The starting design is a 66-residue helical minibinder, modelled against an rRNA adenine N(6)-methyltransferase.

Target: MCFMVQREVADRLTAECGTRKYGRLTVNVAMTMQVEAVFDVPPTAFSPPPEVQSSMIYMQPKQLEEPDTVTAFAFSELVRLAFGNRRKTLKNSLAGLIDETNFLETGIDANLRAQNLSPENYMRLAHNSVLHNPRAREIFSNIR

Starting binder: SEEAINEFLRASALSVISGRDPFELYEKAREAKSIEEVAEFVESLPPEDVDEEDLKIFEELLKSFQ

Predicted complex (target, then binder):
């Protein structure tokens, strides 16, 4: 399905890992949606012309097994904490929920920062944290 | 489809949450079943639980679905 959005919104939705626009919006949407920018639309294509540039985006639901509720909330929480301070490493920003064992089991570099971790790897951390950390499982399972 | 749009908007709304102890908010976001309910959820968030930049982006996103 296709939508016209502001260019700034499209850039954040479709940002590549490691770029400035890659953020919470990018990663949270990527859990359930595939989003692609199709083309930019100049303001002169409209009457009256808007002040900002628009982009046409294409999006569709992902064809993936949905995580259970506990894992989904763990994913959301890891993303929220990681992007809370982009300057911190994941080791530091996720302390208390993710420990050295979780990073080792997933093969994820604990010294990465929030923008350097792919949405798929955030999900792998979330799955691992629920399976192997009783404290994390208790915290996320208290969602009723 | 309308359900796919609602799922997209719910996921987008999660990006706005930046406060402490968000699990009740995650649950409420998941319960929103229409564009209007997602918008009401975001409007209900206390300022201390919201990232201002992400809120601005979410509000611009909503305009595309109205």
């Amino acid at each position: 399905m296709c939508f016209m959005v502001q260019r700034e919104v499209a850039d954040r939705l479709t940002a590549e890992c490691g770029t400035r626009k890659y953020g919470r919006l990018t990663v949270n949407v990527a859990m359930t949606m595939q989003v692609e920018a199709v083309f930019d639309v100049p303001p002169t294509a409209f009457s009256p012309p808007p002040e900002v540039q628009s982009s046409m985006i294409y999006m569709q639901p992902k064809q993936l097994e949905e995580p259970d509720t506990v894992t989904a909330f763990a994913f959301s929480e890891l993303v929220r904490l990681a992007f809370g301070n982009r300057r911190k490493t994941l080791k530091n920003s996720l302390a208390g929920l993710i420990d050295e064992t979780n990073f080792l089991e997933t093969g994820i570099d604990a010294n990465l920062r929030a923008q350097n971790l792919s949405p798929e790897n955030y999900m792998r951390l979330a799955h691992n944290s629920v399976l192997h950390n009783p404290r994390a499982r208790e915290i996320f399972s208290n969602i009723r | 489809s309308e359900e796919a749009i609602n799922e997209f908007l719910r996921a987008s709304a999660l990006s706005v949450i930046s406060g402490r102890d968000p699990f009740e908010l995650y649950e409420k976001a998941r319960e929103a079943k229409s564009i209007e309910e997602v918008a009401e959820f975001v409007e209900s968030l206390p300022p201390e639980d919201v990232d201002e930049e992400d809120l601005k982006i979410f509000e611009e996103l909503l305009k595309s679905f109205q």

The binder's helices 1 and 4 cover a largely hydrophobic patch that includes the target's Phe3, Val9, Leu13, Val29 and Met59, with salt bridges to Arg12 and Arg24 nearby. Helix 2 lies against the target helix bearing Phe73 and Glu77.

All structures and binding effects here come from computation, not measurement. Each step makes one or more swaps in the template, the best design so far, and is judged against it.

## Step 1: Y26W and E27D

Binder Tyr26 packs on target Phe73 and hydrogen-bonds to Ser76 and Glu77, while binder Glu27 grazes target Phe73, Ile143 and Arg144. Is this pair an upgrade or a downgrade?

Result: A large predicted downgrade. Asp27 gains a salt bridge to target Arg144, but Trp26 shifts toward target Thr69 and Ala72 and loses tyrosine's hydrogen bonds. The larger ring may fit poorly, though either swap could be responsible.

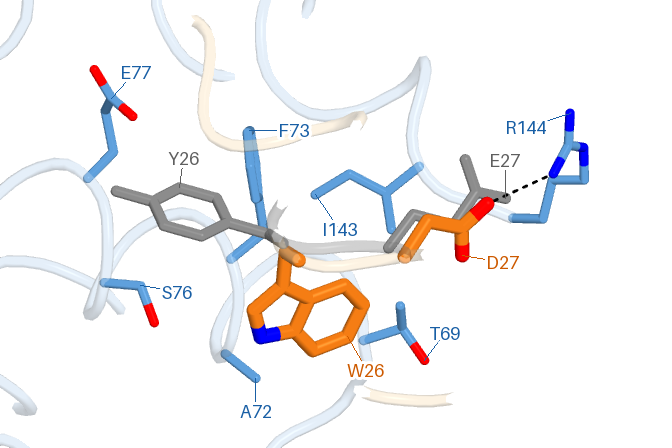
Y26W and E27D near target Phe73, Glu77 and Arg144, with old side chains gray, new ones orange and target residues blue. Each close-up shows one of several predicted models, with close polar atoms joined by dashes; some don't hold up in repeat predictions, and the text doesn't count them.

## Step 2: S15K and S18D

Binder Ser15 sits against target Arg24 and Leu25, and binder Ser18 makes a backbone hydrogen bond to target Arg80. Would you expect these swaps to destabilise the complex?

Result: Yes, severely, by prediction. No reliable binding arrangement emerges. A long, positive lysine beside the target's arginine is one plausible cause.

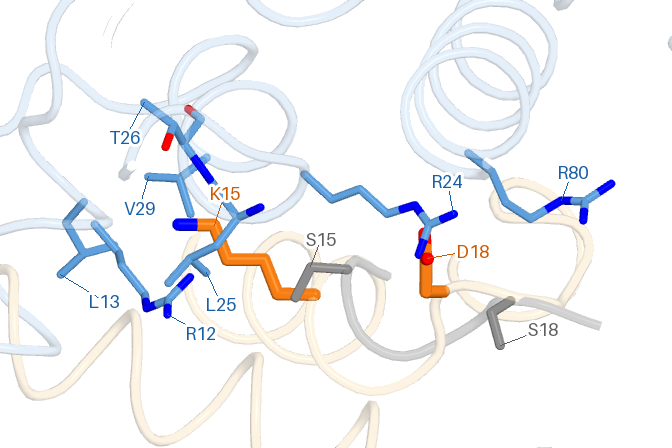
S15K and S18D overlaid on the template's pose, near target Arg24, Leu25 and Arg80.

## Step 3: P22T

In helix 2, binder Pro22 rests on target Glu77. Does threonine make the binder stickier?

Result: Yes, it is predicted to be stickier, and P22T enters the template. Thr22 hydrogen-bonds to target Glu77. Proline has no donor to offer a carboxylate, which probably explains the gain.

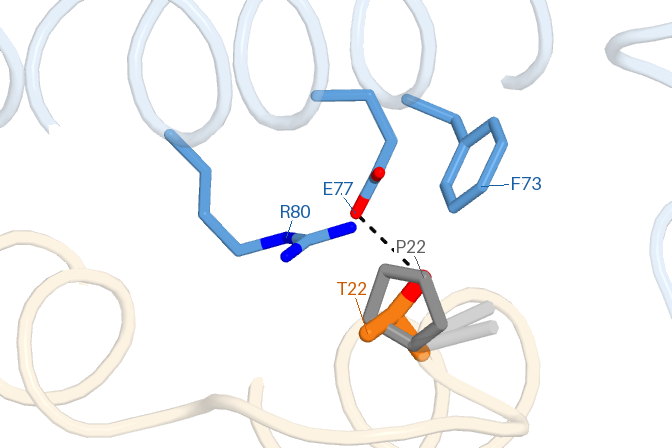
P22T with target Phe73, Glu77 and Arg80.

## Step 4: F8H and E60V

Binder Phe8 nestles among target Leu13, Val29, Met33 and Met59, and binder Glu60 hydrogen-bonds to target Gln6. Do these swaps hurt binding?

Result: Yes, predicted binding suffers badly, and the binder cannot be placed with confidence. Polar histidine likely suits this greasy pocket poorly, although valine also removes a hydrogen-bonding group.

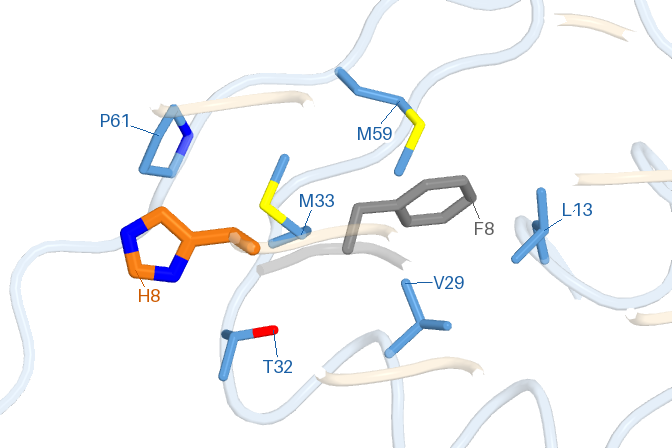
F8H with target Leu13, Val29, Met33 and Met59.

## Step 5: L61M

Binder Leu61, in helix 4, leans on target Val9. Should the methionine variant bind worse than the template?

Result: Yes, it is expected to bind worse. Met61 still touches target Val9, so the contacts leave the loss unexplained. Perhaps branched leucine fits more snugly than flexible methionine.

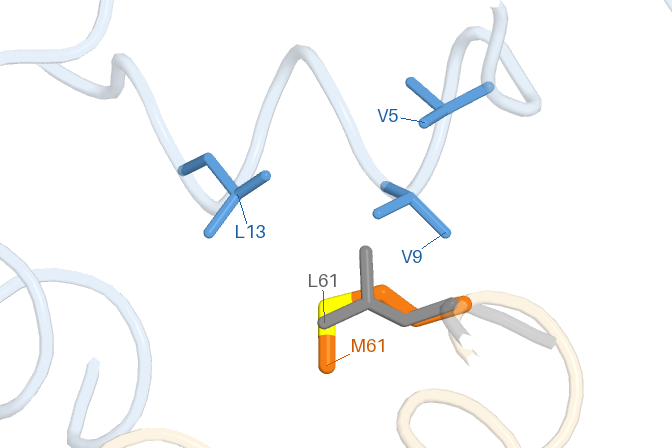
L61M with target Val5, Val9 and Leu13.

## Step 6: I5Q, F8Y and F23Y

Binder Ile5 touches target Phe3, binder Phe8 fills the pocket by target Leu13 and Val29, and binder Phe23 meets target Phe73. Upgrade or downgrade?

Result: A steep predicted downgrade, with no trustworthy placement. All three swaps add polar groups at hydrophobic contacts, and burying these without partners could be costly.

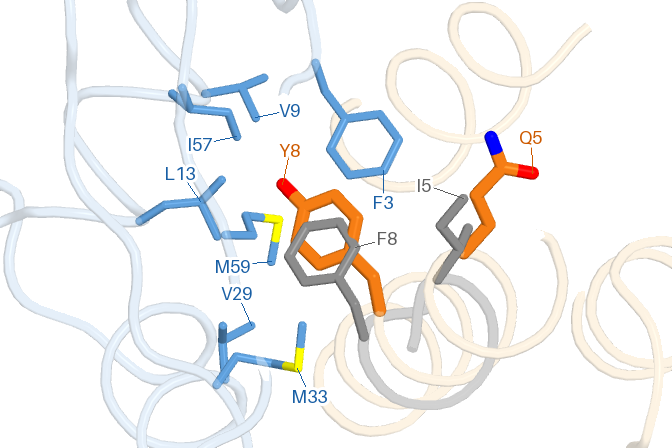
F8Y and I5Q with target Phe3, Leu13, Val29 and Met59.

## Step 7: E7Q

Binder Glu7, in helix 1, lies against target Thr32. Would you expect glutamine to destabilise the complex?

Result: No, predicted stability stays about the same, and the template keeps Glu7. Gln7 holds the same contact, suggesting that the charge matters little here.

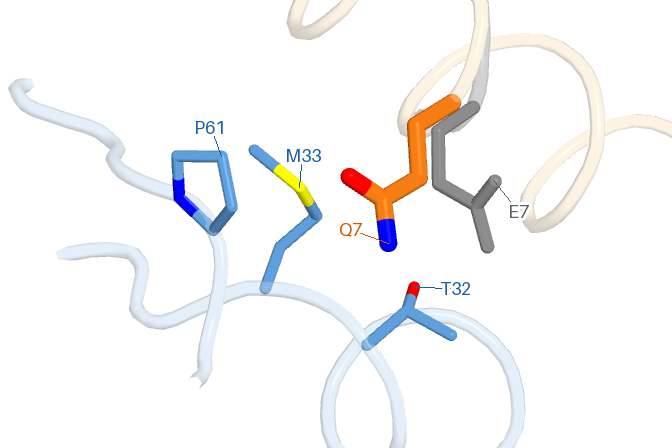
E7Q with target Thr32, Met33 and Pro61.

## Step 8: I57E and F65A

In helix 4, binder Ile57 packs against target Arg12, and binder Phe65 against target Phe3 and Met59. Do these swaps make the binder stickier?

Result: No, it is predicted to be far less sticky. Glu57 forms a salt bridge with target Arg12 but also brings its charge beside Val9 and Leu25, while Ala65 hardly reaches target Phe3. The new bridge apparently cannot repay the lost hydrophobic surface.

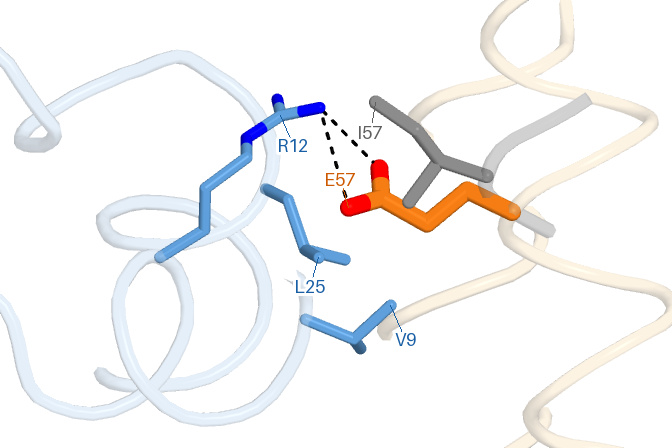
I57E with target Val9, Arg12 and Leu25.

## Step 9: F23Q and Y26F

Binder Phe23 rests on target Phe73. Binder Tyr26 packs on target Phe73, Ser76 and Glu77 and now hydrogen-bonds to Arg24 and Glu77. Do these swaps hurt binding?

Result: No, they help predicted binding, and both join the template. Gln23 keeps target Phe73, reaches Ile143 and hydrogen-bonds to the backbone of Asn142. Phe26 settles on target Ala72, Phe73 and Ser76. Tyrosine's hydrogen bonds thus seem dispensable in this pairing, though neither swap can take sole credit.

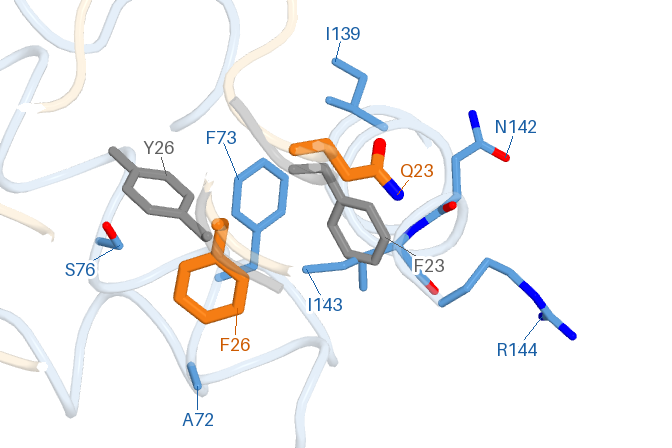
Y26F and F23Q with target Ala72, Phe73, Ser76 and Asn142.

## Step 10: E7D, D54N and E60R

Binder Glu7 touches target Thr32, close to the like-charged Glu66. Binder Asp54 forms a salt bridge with target Arg24, and binder Glu60 hydrogen-bonds to target Gln6. Should this variant bind worse than the template?

Result: No, it is expected to bind better, and all three swaps carry forward. Asp7 and Asn54 scarcely touch the target, and Arg60 packs on target Gln6. With a salt bridge and a hydrogen bond gone, the contacts offer no clear explanation. Reduced repulsion from target Glu66 or Glu8 is one possibility.

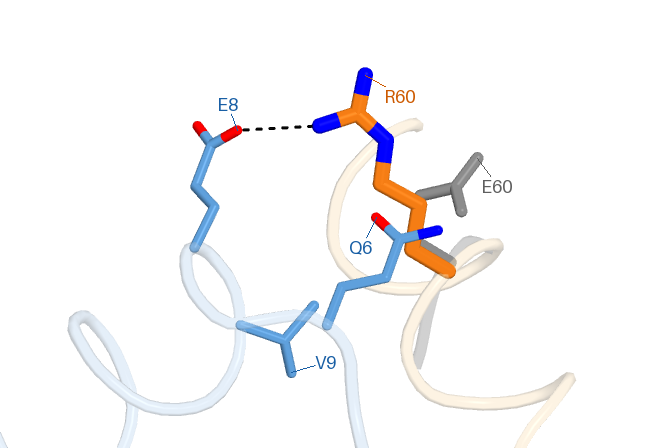
E60R with target Gln6, Glu8 and Val9.

## Step 11: R30D and S64F

Binder Arg30 hydrogen-bonds to target Thr69, and binder Ser64 to the backbone of target Met4. Is this pair an upgrade or a downgrade?

Result: A major predicted downgrade. Asp30 only brushes target Thr69, and Phe64 packs on target Phe3, which binder Ile5 no longer contacts. Losing both hydrogen bonds probably outweighs the new aromatic contact.

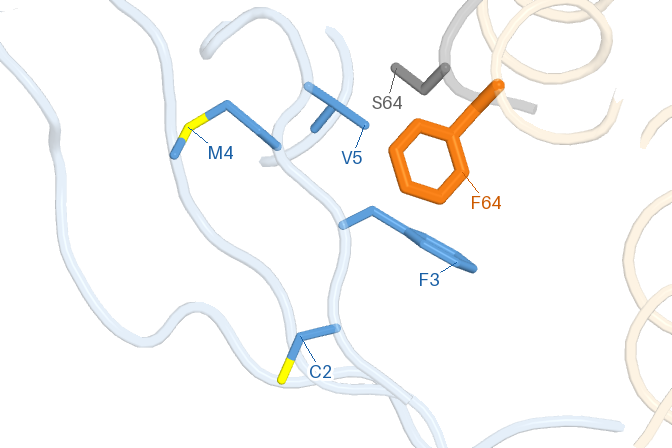
S64F with target Phe3, Met4 and Val5.

## Step 12: E27D and I57Q

Binder Glu27 now packs on target Ile143 and Arg144, hydrogen-bonding to the latter's backbone. Binder Ile57 lies on target Arg12. Would you expect these swaps to destabilise the complex?

Result: Yes, the predicted destabilisation is large. The binder shifts, leaving Asp27 without a stable partner and Gln57 over by target Met1 and Pro61. A shorter side chain at 27, a polar one at 57, or both may loosen its hold.

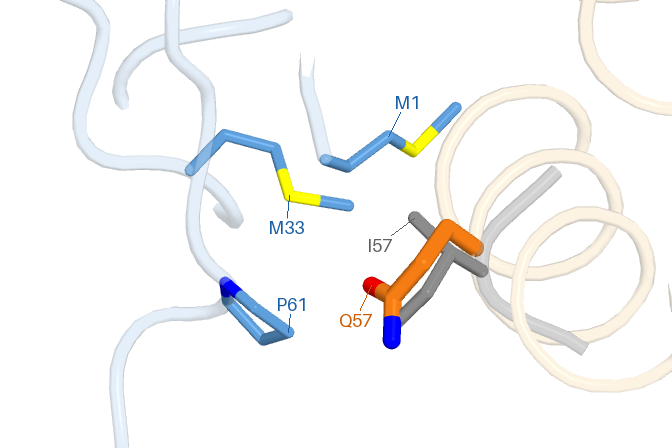
I57Q with target Met1, Met33 and Pro61, the template overlaid on the variant's pose.

## Step 13: E27A, E53R and N54S

Binder Glu27 holds target Ile143 and Arg144, binder Glu53 forms a salt bridge with target Arg12, and binder Asn54 skims target Arg24. Do these swaps make the binder stickier?

Result: No, it is modelled as much less sticky, with no convincing docked position. Arg53 would face a like charge and Ala27 cannot hydrogen-bond through its side chain, so both are suspects.

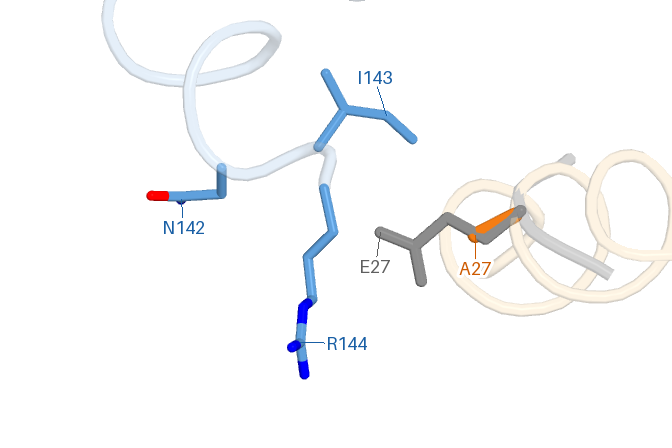
E27A overlaid on the template's pose, near target Ile143 and Arg144.

## Step 14: S15L

Binder Ser15 tucks against target Arg24 and Leu25, with a backbone hydrogen bond to Arg24. Does leucine hurt binding?

Result: Yes, it greatly hurts predicted binding, and the binder's position becomes uncertain. This lone swap suggests a tight spot that suits serine's size and polarity.

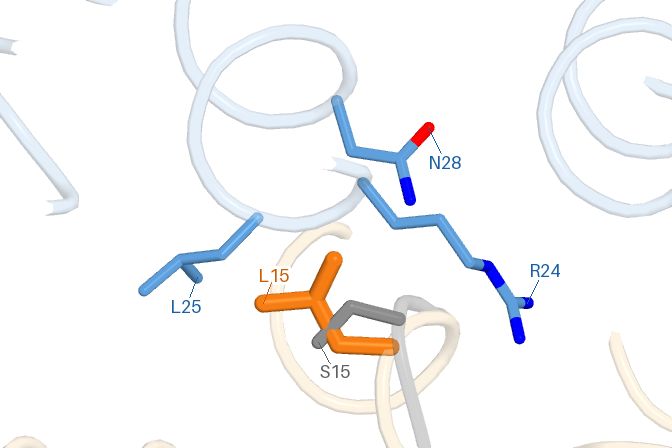
S15L overlaid on the template's pose, near target Arg24, Leu25 and Asn28.

## Step 15: S1E, S15K and E53D

Binder Ser1 grazes target Met1, binder Ser15 adjoins target Arg24 and Leu25, and binder Glu53 pairs with target Arg12. Should this variant bind worse than the template?

Result: Yes, far worse by prediction. The binder docks differently, with Glu1 at target Arg24, Lys15 at target Met1 and Phe3, and Asp53 lacking a lasting contact. Lysine may not fit serine's place, though the other swaps could contribute.

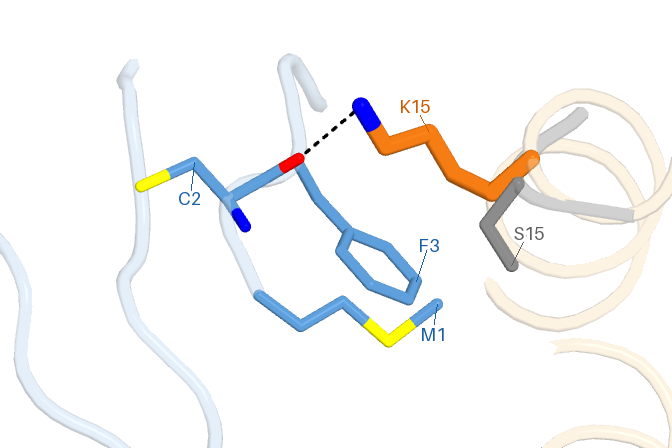
S15K with target Met1, Cys2 and Phe3, the template overlaid on the variant's pose.

## Step 16: S15G, I17V and L61M

Binder Ser15 and Ile17 both make backbone hydrogen bonds to target Arg24, while binder Leu61 contacts target Val9. Upgrade or downgrade?

Result: A large predicted downgrade, without a dependable model of the complex. L61M is already unfavourable alone, and glycine may add to the cost by loosening the helix beside target Arg24.

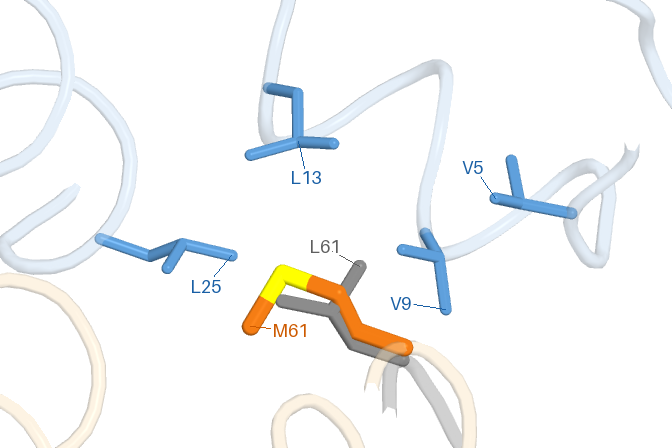
L61M overlaid on the template's pose, near target Val9 and Leu13.

## Step 17: G19E, E27D and L61Y

Binder Gly19 just reaches target Arg80, binder Glu27 engages target Ile143 and Arg144, and binder Leu61 sits on target Val9. Would you expect these swaps to destabilise the complex?

Result: Yes, strong destabilisation is predicted, and no clear binding mode appears. Tyrosine may crowd leucine's site, but the other swaps also alter loop flexibility and side-chain reach.

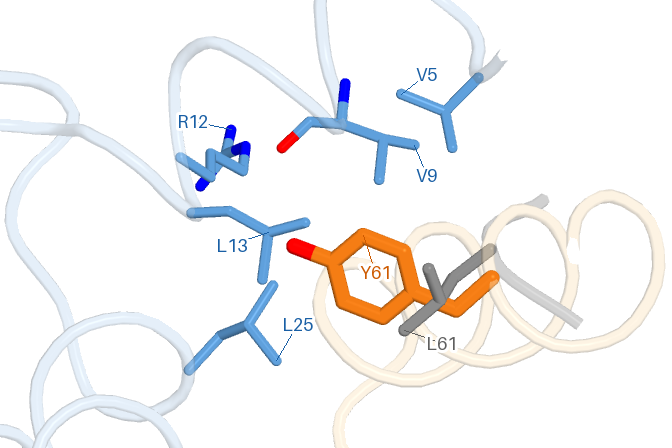
L61Y overlaid on the template's pose, near target Val9, Arg12 and Leu13.

## Step 18: D7S

Binder Asp7 has only a glancing contact with target Thr32. Does serine make the binder stickier?

Result: No, predicted stickiness is about equal, and Asp7 stays. Ser7 is similarly detached, so this position seems to contribute little.

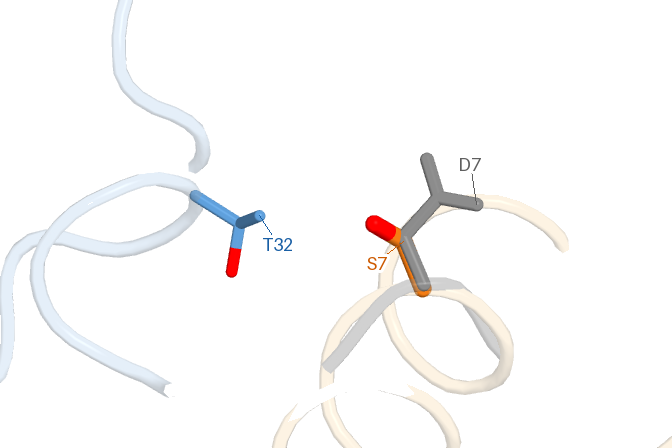
D7S with target Thr32.

## Step 19: I17H and T22F

Binder Ile17 makes a backbone hydrogen bond to target Arg24. Binder Thr22 hydrogen-bonds to target Glu77 and touches Arg80. Do these swaps hurt binding?

Result: Yes, the predicted harm is large, and the docking is unresolved. Phenylalanine puts a bulky ring with no side-chain donor between charged residues, a likely problem, though histidine may share the blame.

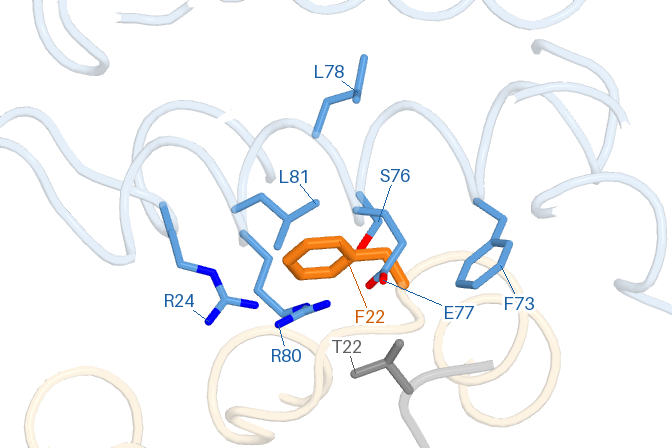
T22F overlaid on the template's pose, near target Glu77 and Arg80.

## What this target wants

The best design is the template from step 10, carrying E7D, P22T, F23Q, Y26F, D54N and E60R. It is predicted to bind far better than the start, with a confidently modelled interface.

Final binder: SEEAINDFLRASALSVISGRDTQELFEKAREAKSIEEVAEFVESLPPEDVDEENLKIFERLLKSFQ

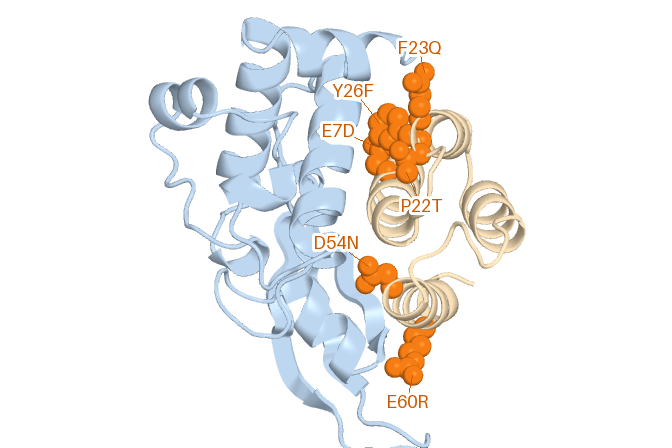
The whole final complex, with the target pale blue, the binder pale orange and side chains that differ from the start as orange spheres.

The predictions favor hydrophobic side chains over the target's nonpolar patch: binder Phe8 in the pocket of target Leu13, Val29, Met33 and Met59, binder Ile5 and Phe65 on target Phe3, and binder Leu61 on target Val9. They also favor small, polar Ser15 beside target Arg24, and Glu53 and Ile57 against target Arg12.

Along helix 2, they favor a small donor, Thr22, facing target Glu77, and Gln23 with Phe26 around target Phe73. Binder Glu27, Arg30 and Ser64 supply hydrogen bonds to target Arg144, Thr69 and Met4. Position 7 tolerates several polar residues, and the favored design does without a salt bridge at 54.

The predictions argue against leucine at 15 and methionine at 61, each tested alone. More tentatively, because these swaps come in groups, they discourage polar groups at 8 or 57, bulky rings at 22 or 64, tryptophan at 26, and shortening Glu27.